The target was UPF0235 protein ENG12_04990 from an Altiarchaeales archaeon.

Target sequence: MKVLKCIRSRKDGVVIDILVTPDSKREGFRYDEGSGRLRVWVSEPASKGKANKAILKKFSKIFGNCEIISGKSSRRKTILIKGACIEEVVRIFRRLE

Starting antibody Fv (heavy chain H: and light chain L:, each numbered sequentially): VH: QVQLVQSGAEVKKPGSSVKVSCKASGGTLSRSLISWVRQAPGQGLEWMGWISTSSGKTNYAQKFQGRVIITADESSNTAYMELNSLKSEDTAVYYCAKNPVYELSDGSYAYDEILEIWGQGTMVTVSS VL: DIVLTQTPLSLPVSLGDQASISCRSSQSLEDFFGKTLLHWYLQKPGQSPKLLIYKVSNRASGVPDRFSGSGSGTDFTLKISRVEAEDLGVYFCSQVGLKHRITFGAGTKLELK

Co-folded model of the target and the binder:
Amino acid sequence: MKVLKCIRSRKDGVVIDILVTPDSKREGFRYDEGSGRLRVWVSEPASKGKANKAILKKFSKIFGNCEIISGKSSRRKTILIKGACIEEVVRIFRRLE
Amino acid sequence: QVQLVQSGAEVKKPGSSVKVSCKASGGTLSRSLISWVRQAPGQGLEWMGWISTSSGKTNYAQKFQGRVIITADESSNTAYMELNSLKSEDTAVYYCAKNPVYELSDGSYAYDEILEIWGQGTMVTVSS
Amino acid sequence: DIVLTQTPLSLPVSLGDQASISCRSSQSLEDFFGKTLLHWYLQKPGQSPKLLIYKVSNRASGVPDRFSGSGSGTDFTLKISRVEAEDLGVYFCSQVGLKHRITFGAGTKLELK
Repeated sequence: MKVLKCIRSRKDGVVIDILVTPDSKREGFRYDEGSGRLRVWVSEPASKGKANKAILKKFSKIFGNCEIISGKSSRRKTILIKGACIEEVVRIFRRLE
Repeated sequence: QVQLVQSGAEVKKPGSSVKVSCKASGGTLSRSLISWVRQAPGQGLEWMGWISTSSGKTNYAQKFQGRVIITADESSNTAYMELNSLKSEDTAVYYCAKNPVYELSDGSYAYDEILEIWGQGTMVTVSS
Repeated sequence: DIVLTQTPLSLPVSLGDQASISCRSSQSLEDFFGKTLLHWYLQKPGQSPKLLIYKVSNRASGVPDRFSGSGSGTDFTLKISRVEAEDLGVYFCSQVGLKHRITFGAGTKLELK
């Protein structure tokens, strides 16, 4: 699974490196080989933290406590999933179709 | 095919504890989430919690937090559920269940988040 | 935790009838990262539950095509096009959500009139 390349353990949880595309008509996600990040499309605009709030809401719905620990003003962000182990995060991306 | 075989029925007094075992045969508990689900007589299914056999991490339903302890021993291929401070309303059949795990061609693993394989159930009766 | 409400709780049928069972969740089961993890289990008398339908509409191995699942968001349905005697028992919907936590509906007993 190529997406595992952007997911790594830390003492305080799991981090995911993402690449955000705001103002999208279609929402979704896909591993982006070029950047080595999980590309995330959201419909919200980049301005005034709207995309950041949407991203945190989407991640928190399945993973629980999350925060943006790097790149709050950048398309390239790092999300911390607090208190998680890498297995429980990876299981979401290893779910069969 | 993996089978889950549970320990035998138990009769307990209020205030005591019970520990039910769940042993895999014909396969392994490795890389699994093992859930425990109970069913009181004539009632529905109630999820109690799971253990990840890879990490040892547990997640318990709020109702059982503080009373349930779920463990696993990979060397014996067995998971356990211990329920403390038993009351008459804990009288139920207790099931263990696990998700399927698939090995992919690149040596990585995929999962379905479903309870595909169930043990036969263990009746626990709590009475004075 | 998410509450699943099944209706009806009891469904008396004659063999050959069409049957329909509803499962409604207290919140949308759709999430950004995956399929809707709404599953159906059948528990026949004296047996452990068995997986019937997974991820809304996928039949488990060995499940006849007279069983179908559908739905999205908060509203889900299990249908049996022609009930056979082997279909009698209690049907449970189930969901997997936040931190892989699981809840079940209260069950629907499919029984002969």

All structures and binding outcomes here were computed, and none was measured.

## Round 1

The first substitutions were H:N99E and H:L115S in CDR-H3, and L:H100A in CDR-L3. H:Asn99 had grazed the target's Arg91, and H:Leu115 had no lasting contact. L:His100 had packed against Arg91 and Ile92 and hydrogen-bonded to the Glu88 backbone (unprefixed residues are the target's).

By the model, this variant was more likely to bind, and it became the working design. The pose shifted, and H:Glu99 formed salt bridges with Arg91, Arg94 and Arg95. H:Ser115 hydrogen-bonded to Arg94, while L:Ala100 nestled against Glu88, Arg91 and Ile92. An acid plausibly suited this arginine-rich helix, though the three changes were not tested separately.

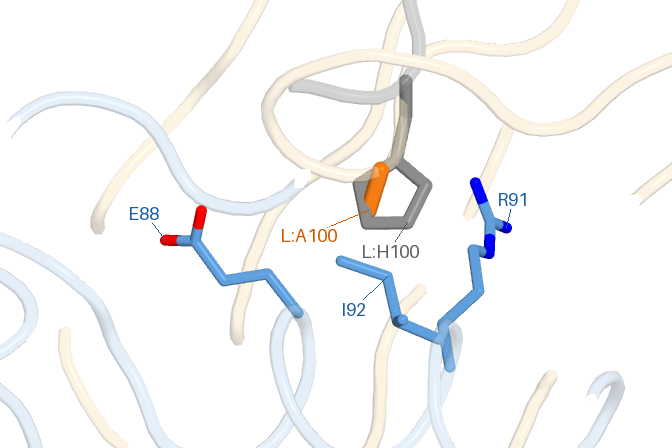
L:H100A beside Glu88, Arg91 and Ile92, with the old side chain gray, the new one orange and target residues blue. Only one of the repeated predictions is pictured each time, with dashes for its possible hydrogen bonds; only those that persist from model to model count as bonds in the text.

## Round 2

H:Y109D and H:E113R both changed CDR-H3. H:Tyr109 had paired backbones with Leu4 and rested on Ile7 and Ile86, whereas H:Glu113 only brushed Lys2, Arg94 and Glu97.

The model rated the variant far less likely to bind. Neither new residue held a contact. A short, charged aspartate was probably a poor replacement for a ring covering two isoleucines, and the arginine added positive charge near an already basic surface.

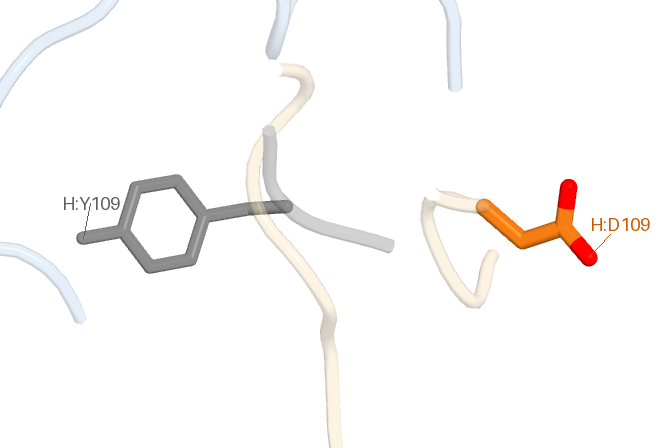
H:Y109D, with the old binder laid onto the new pose and no target residue close enough to draw.

## Round 3

Next came H:E99W, H:Y111F and, in CDR-L1, L:F32L. H:Glu99 had bridged the three arginines. H:Tyr111 had paired backbones with Lys2 and packed on Lys2, Leu4, Val90 and Arg94, while L:Phe32 touched Phe29, Lys58, Phe59, Ile62, Phe63 and Leu96.

Binding became much less likely in the model, which found no reliable pose. Replacing a well-paired acid with bulky tryptophan was a plausible cause, but two well-packed aromatics changed too.

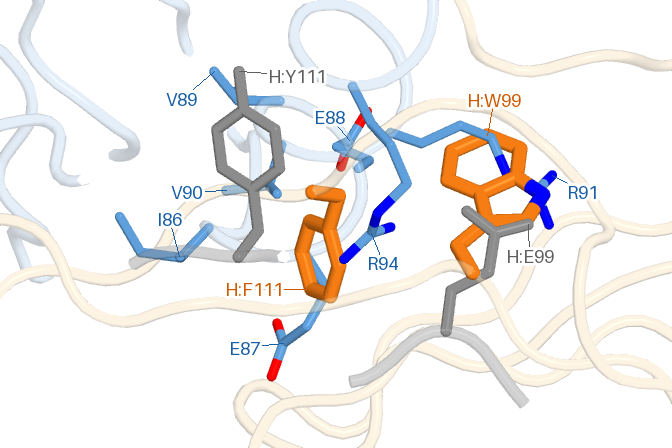
H:Y111F and H:E99W laid onto the earlier pose, near Glu87, Val90, Arg91 and Arg94.

## Round 4

L:F33R altered CDR-L1 and L:L98Q altered CDR-L3. L:Phe33 had lain against Gly28, Phe29, Val40, Val42 and Lys58, and L:Leu98 against Ile62.

This pair was less likely to bind, by the model. L:Arg33 reached only Phe29 and Leu96, and L:Gln98 moved to Lys61. The largely nonpolar patch around Phe29 presumably suited a ring better than a charge.

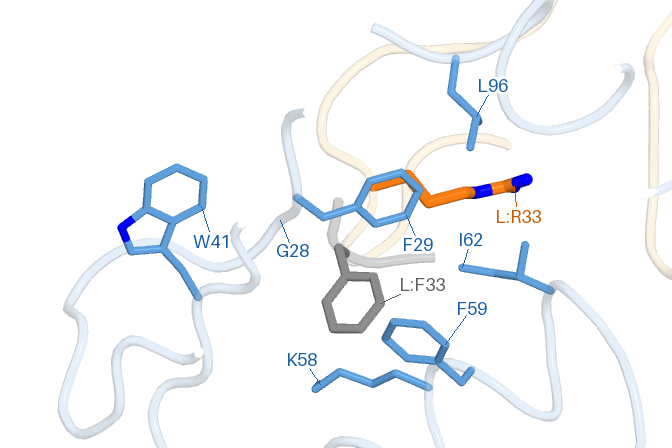
L:F33R among Gly28, Phe29, Lys58, Phe59 and Leu96.

## Round 5

H:D106N and H:E116N, both in CDR-H3, came with L:F32Q. H:Asp106 had skimmed Lys5, H:Glu116 had formed a salt bridge with Arg95, and L:Phe32 had occupied the hydrophobic patch around Phe59.

The modelled likelihood of binding fell. H:Asn106 had no lasting contact, H:Asn116 scarcely reached Arg95, and L:Gln32 kept only Lys58. The lost charge pair and the lost aromatic packing could both have contributed.

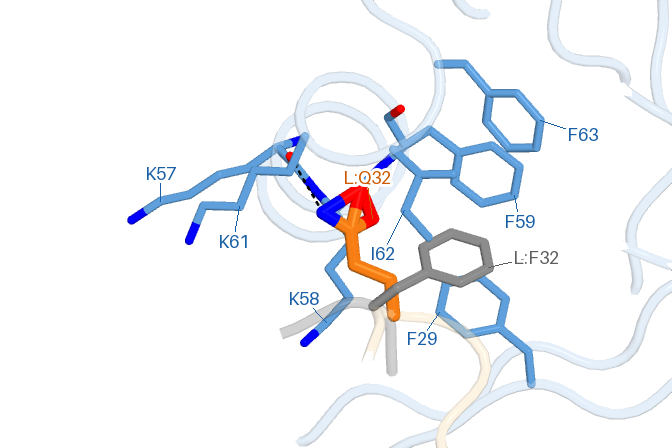
L:F32Q near Phe29, Lys58, Phe59, Ile62 and Phe63.

## Round 6

H:E116W and L:L98Y put aromatic rings in place of the acid paired with Arg95 and the leucine resting on Ile62.

The model judged binding far less likely. L:Tyr98 spread over Lys61, Ile62 and Gly64, but H:Trp116 only grazed Arg91, and H:Glu99 also lost its bridge to Arg95. The broader light-chain contact apparently could not offset weaker pairing with the arginines.

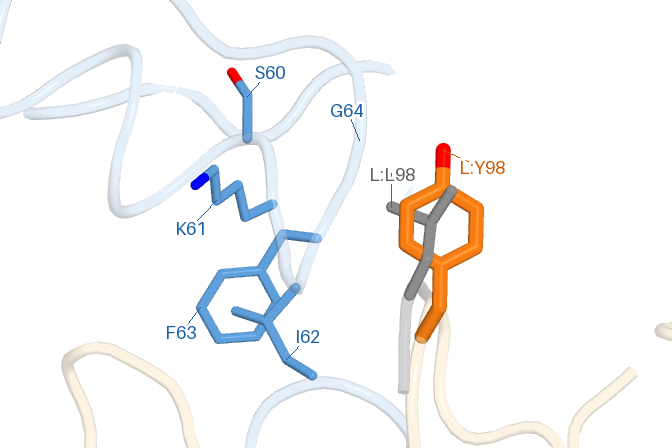
L:L98Y beside Lys61, Ile62 and Gly64.

## Round 7

H:L33F, in CDR-H1, accompanied H:E116R. H:Leu33 had packed on Glu87 and Arg91, and H:Glu116 had paired with Arg95.

The result was much less likely to bind, according to the model. H:Phe33 kept the same partners, but H:Arg116 sat close to Arg91, and the H:Glu99 bridge to Arg95 disappeared. Repulsion between like charges was a reasonable explanation, although the larger ring may also have hurt.

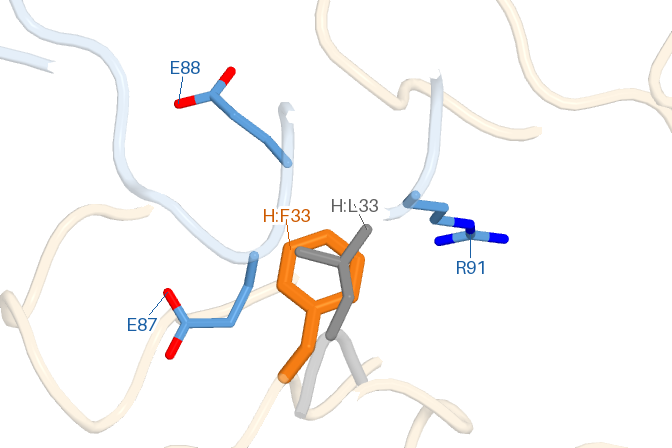
H:L33F against Glu87, Glu88 and Arg91.

## Round 8

L:G97V and L:L98I changed neighbors in CDR-L3. L:Gly97 had lightly touched Ile62, on which L:Leu98 packed.

By the model, the chance of binding dropped sharply. L:Val97 made no stable contact, L:Ile98 only brushed Lys61 and Ile62, and H:Glu99 lost its Arg95 bridge. Two adjacent beta-branched residues, one replacing a flexible glycine, may have distorted the loop.

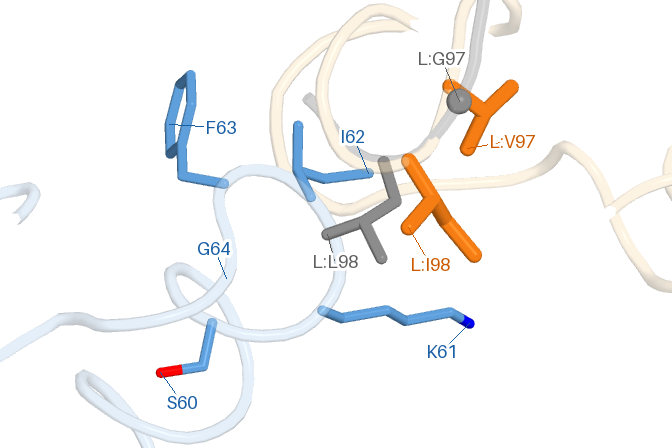
L:L98I and L:G97V near Lys61, Ile62 and Phe63.

## Round 9

H:E113Q was paired with L:L98Q. H:Glu113 had made only glancing contacts with Lys2, Arg94 and Glu97, while L:Leu98 lay on Ile62.

The model found this variant about as likely to bind, and the working design stayed. H:Gln113 remained peripheral. L:Gln98 kept the Ile62 contact and hydrogen-bonded to the backbones of Ser60 and Lys61. Glutamine seemed tolerable at this helix end, which pointed to L:F33R as the likelier problem in round 4.

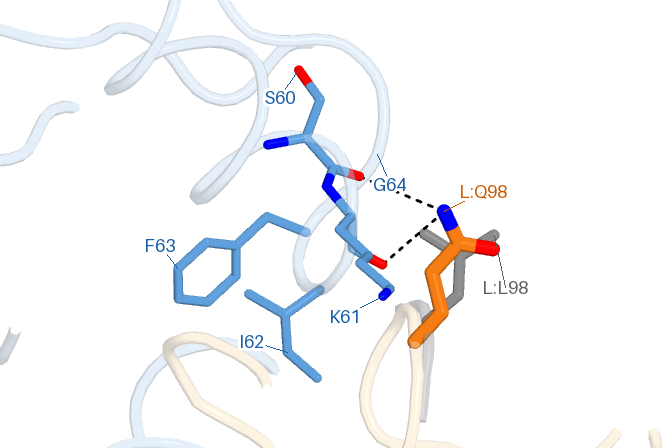
L:L98Q beside Ser60, Lys61 and Ile62.

## Round 10

This round combined H:L33F, L:F32I and the framework substitution L:Y54R. H:Leu33 had rested on Glu87 and Arg91, L:Phe32 had covered the Phe59 patch, and L:Tyr54 had no regular target contact.

Predicted binding was far less likely. With no trustworthy pose, contacts could not explain why, although a change of shape at either packing position might have spoiled the fit.

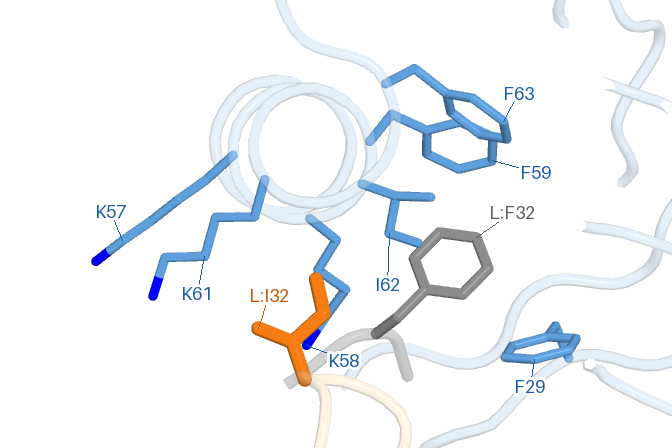
L:F32I near Phe29, Lys58, Phe59, Ile62 and Phe63.

## Round 11

H:S32R in CDR-H1 joined H:S54D and H:S55D in CDR-H2. H:Ser54 had hydrogen-bonded to Glu87, while H:Ser32 and H:Ser55 had just reached Glu87 and Cys85, respectively.

The model made this variant much less likely to bind and could not place it with confidence. The aspartates may have been repelled by Glu87 and Glu88, which make this end of the helix acidic.

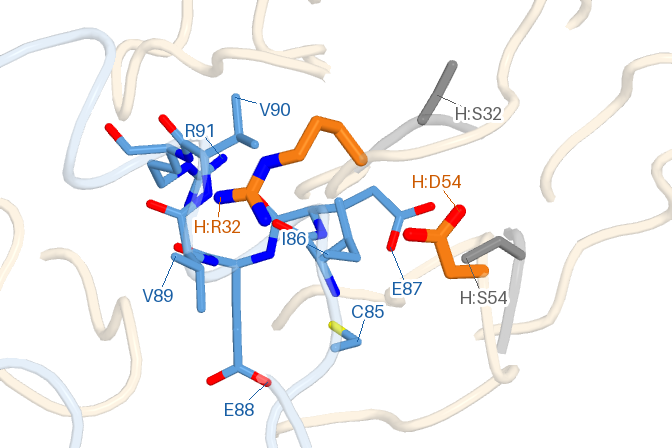
H:S54D and H:S32R laid onto the earlier pose, near Cys85, Glu87 and Glu88.

## Round 12

H:Y109T and H:Y111F replaced the two CDR-H3 tyrosines that had paired backbones with Leu4 and Lys2. Their rings had covered Ile7 and Ile86, and Val90 and Arg94, respectively.

Binding was far less likely, by the model. H:Thr109 lost steady contact and H:Phe111 merely brushed Met1. Although the strand pairing used backbone atoms, it probably depended on these side chains to hold the loop in place.

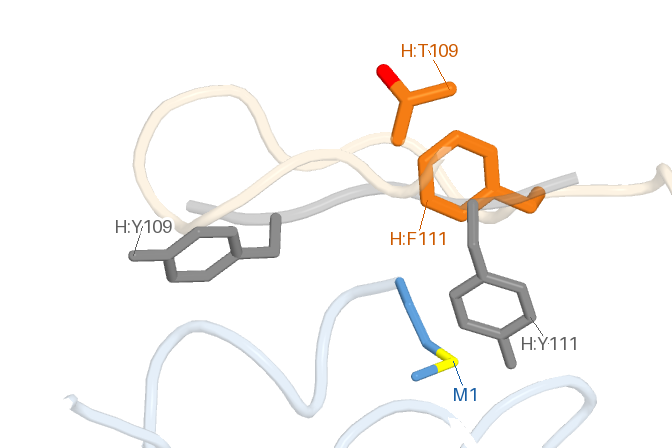
H:Y111F and H:Y109T near Met1, with the old binder laid onto the new pose.

## Round 13

H:A110R in CDR-H3 came with L:I102E in CDR-L3. H:Ala110 had packed on Met1 and Val3, and L:Ile102 on Arg91.

The model rated this variant more likely to bind, so it became the working design. H:Arg110 kept both contacts, and L:Glu102 formed a salt bridge with Arg91. That second acid on Arg91 was the most visible gain, though the substitutions were not separated.

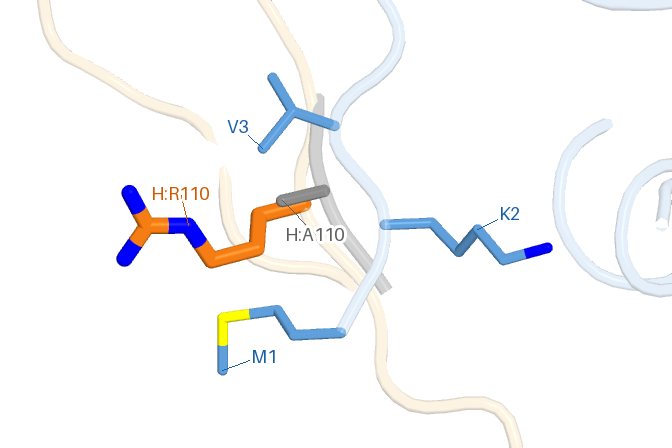
H:A110R alongside Met1, Lys2 and Val3.

## Round 14

H:L104P and L:A100F followed. H:Leu104, in CDR-H3, had hardly touched Val3. L:Ala100 had sat against Glu88, Arg91 and Ile92, with a backbone hydrogen bond to Arg91.

The modelled chance of binding fell steeply. L:Phe100 reached Phe63 but lost Arg91, H:Pro104 held no contact, and H:Val101 left Glu87 and Val90. The ring may have crowded the helix, or proline may have bent CDR-H3.

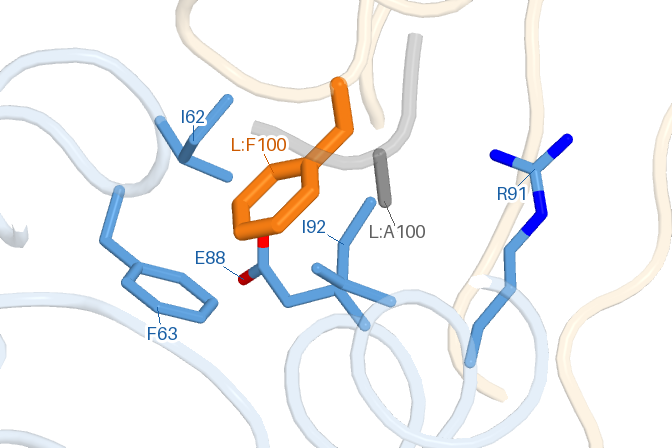
L:A100F among Phe63, Glu88, Arg91 and Ile92.

## Round 15

H:L33V shortened the leucine lying on Glu87 and Arg91. H:D112S replaced a CDR-H3 aspartate that had packed on Met1 and hydrogen-bonded through its backbone to Arg94.

This design was far less likely to bind in the model, and no dependable pose emerged. Valine may have fitted the helix poorly, while serine removed a negative charge near basic residues.

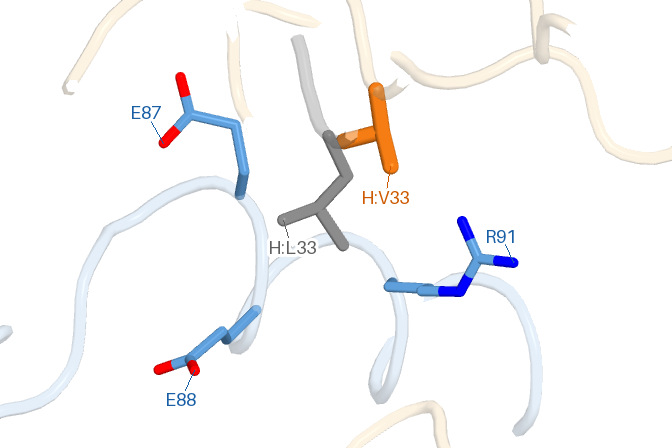
H:L33V near Glu87, Glu88 and Arg91.

## Round 16

H:L33Y and H:S54N enlarged two residues facing Glu87. The leucine had packed on it and on Arg91, and the serine had hydrogen-bonded to it.

The model put binding as much less likely and settled on no convincing pose. Crowding around Glu87 was possible, but no contacts were available to confirm it.

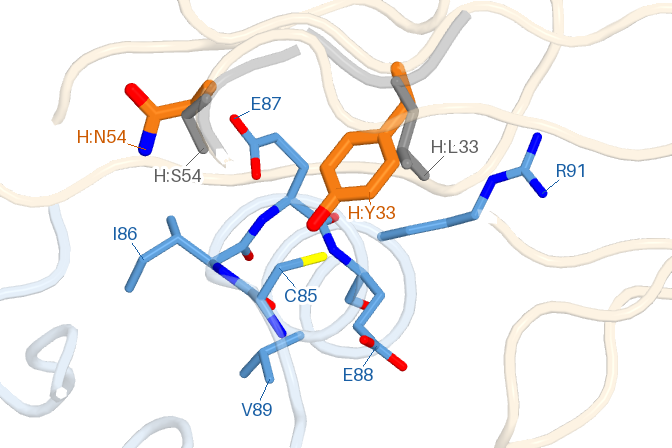
H:L33Y and H:S54N laid onto the earlier pose, near Cys85, Glu87 and Arg91.

## Round 17

H:S55D was combined with L:K55R in CDR-L2. H:Ser55 had grazed Cys85, and L:Lys55 had hydrogen-bonded to the Leu96 backbone.

By the model, the pair was far less likely to bind, and its pose was uncertain. As in round 11, aspartate near the acidic helix end was a suspect, though arginine's bulkier tip might also have mattered.

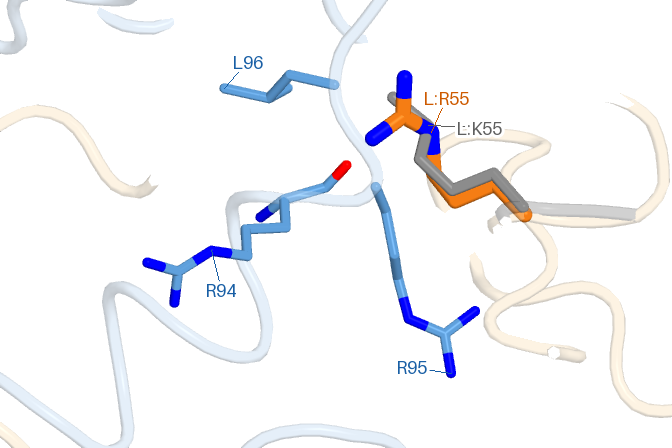
L:K55R laid onto the earlier pose, near Arg94, Arg95 and Leu96.

## Round 18

H:Y111H, L:F33L and L:L98V each made a side chain smaller. H:Tyr111 had paired with Lys2 and packed on Leu4, Val90 and Arg94. L:Phe33 had touched Phe29, Lys58 and Phe59, and L:Leu98 had touched Ile62.

The predicted likelihood of binding was much lower. H:His111 kept Val90 and Arg94, but both backbone pairings with the target's first strand vanished. L:Leu33 retained only Phe29, while L:Val98 stayed on Ile62. The smaller replacements for the two aromatics probably anchored their loops less well.

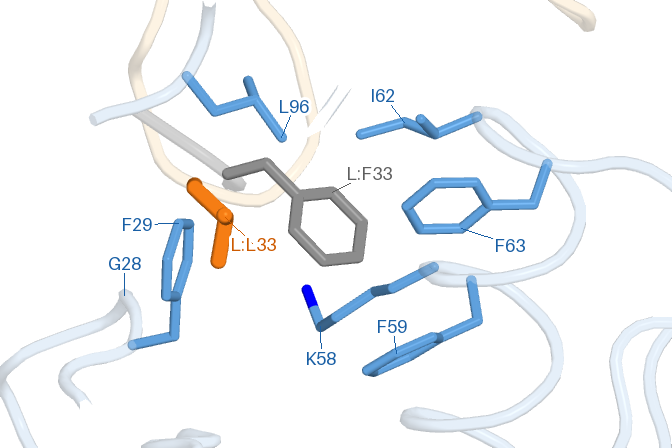
L:F33L near Phe29, Lys58 and Phe59.

## The final design

The best design came from round 13 and carried H:N99E, H:A110R, H:L115S, L:H100A and L:I102E. By the model, it was far more likely to bind than the start, and its interface was predicted with confidence.

Final sequence: VH: QVQLVQSGAEVKKPGSSVKVSCKASGGTLSRSLISWVRQAPGQGLEWMGWISTSSGKTNYAQKFQGRVIITADESSNTAYMELNSLKSEDTAVYYCAKEPVYELSDGSYRYDEISEIWGQGTMVTVSS VL: DIVLTQTPLSLPVSLGDQASISCRSSQSLEDFFGKTLLHWYLQKPGQSPKLLIYKVSNRASGVPDRFSGSGSGTDFTLKISRVEAEDLGVYFCSQVGLKARETFGAGTKLELK

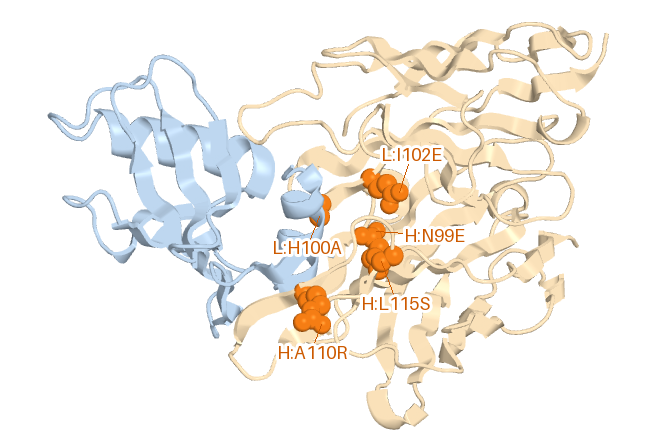
The final complex, with the target pale blue, the binder pale orange and side chains that differ from the start as orange spheres.

## What this target wants

Most evidence came from combined substitutions, so preferences at single positions are inferences. The predictions favor acids facing the helix's arginines, with H:Glu99 on Arg91 and Arg94, L:Glu102 on Arg91, and H:Glu116 retained. They also favor compact residues close to that helix, namely H:Ser115 and L:Ala100, and keeping H:Leu33 against Glu87 and Arg91. At the acidic end, H:Ser52 and H:Ser54 offer hydrogen bonds to Glu87, and H:Lys57 pairs with Glu88.

Aromatics appear to anchor the rest. H:Tyr109 and H:Tyr111 pair with the target's first strand while covering nonpolar residues, and L:Phe32 and L:Phe33 occupy the patch around Phe29, Lys58 and Phe59. The predictions argue against shrinking those rings or making them polar, placing arginine opposite Arg91, adding acids near Glu87, or putting beta-branched residues at L:97 and L:98.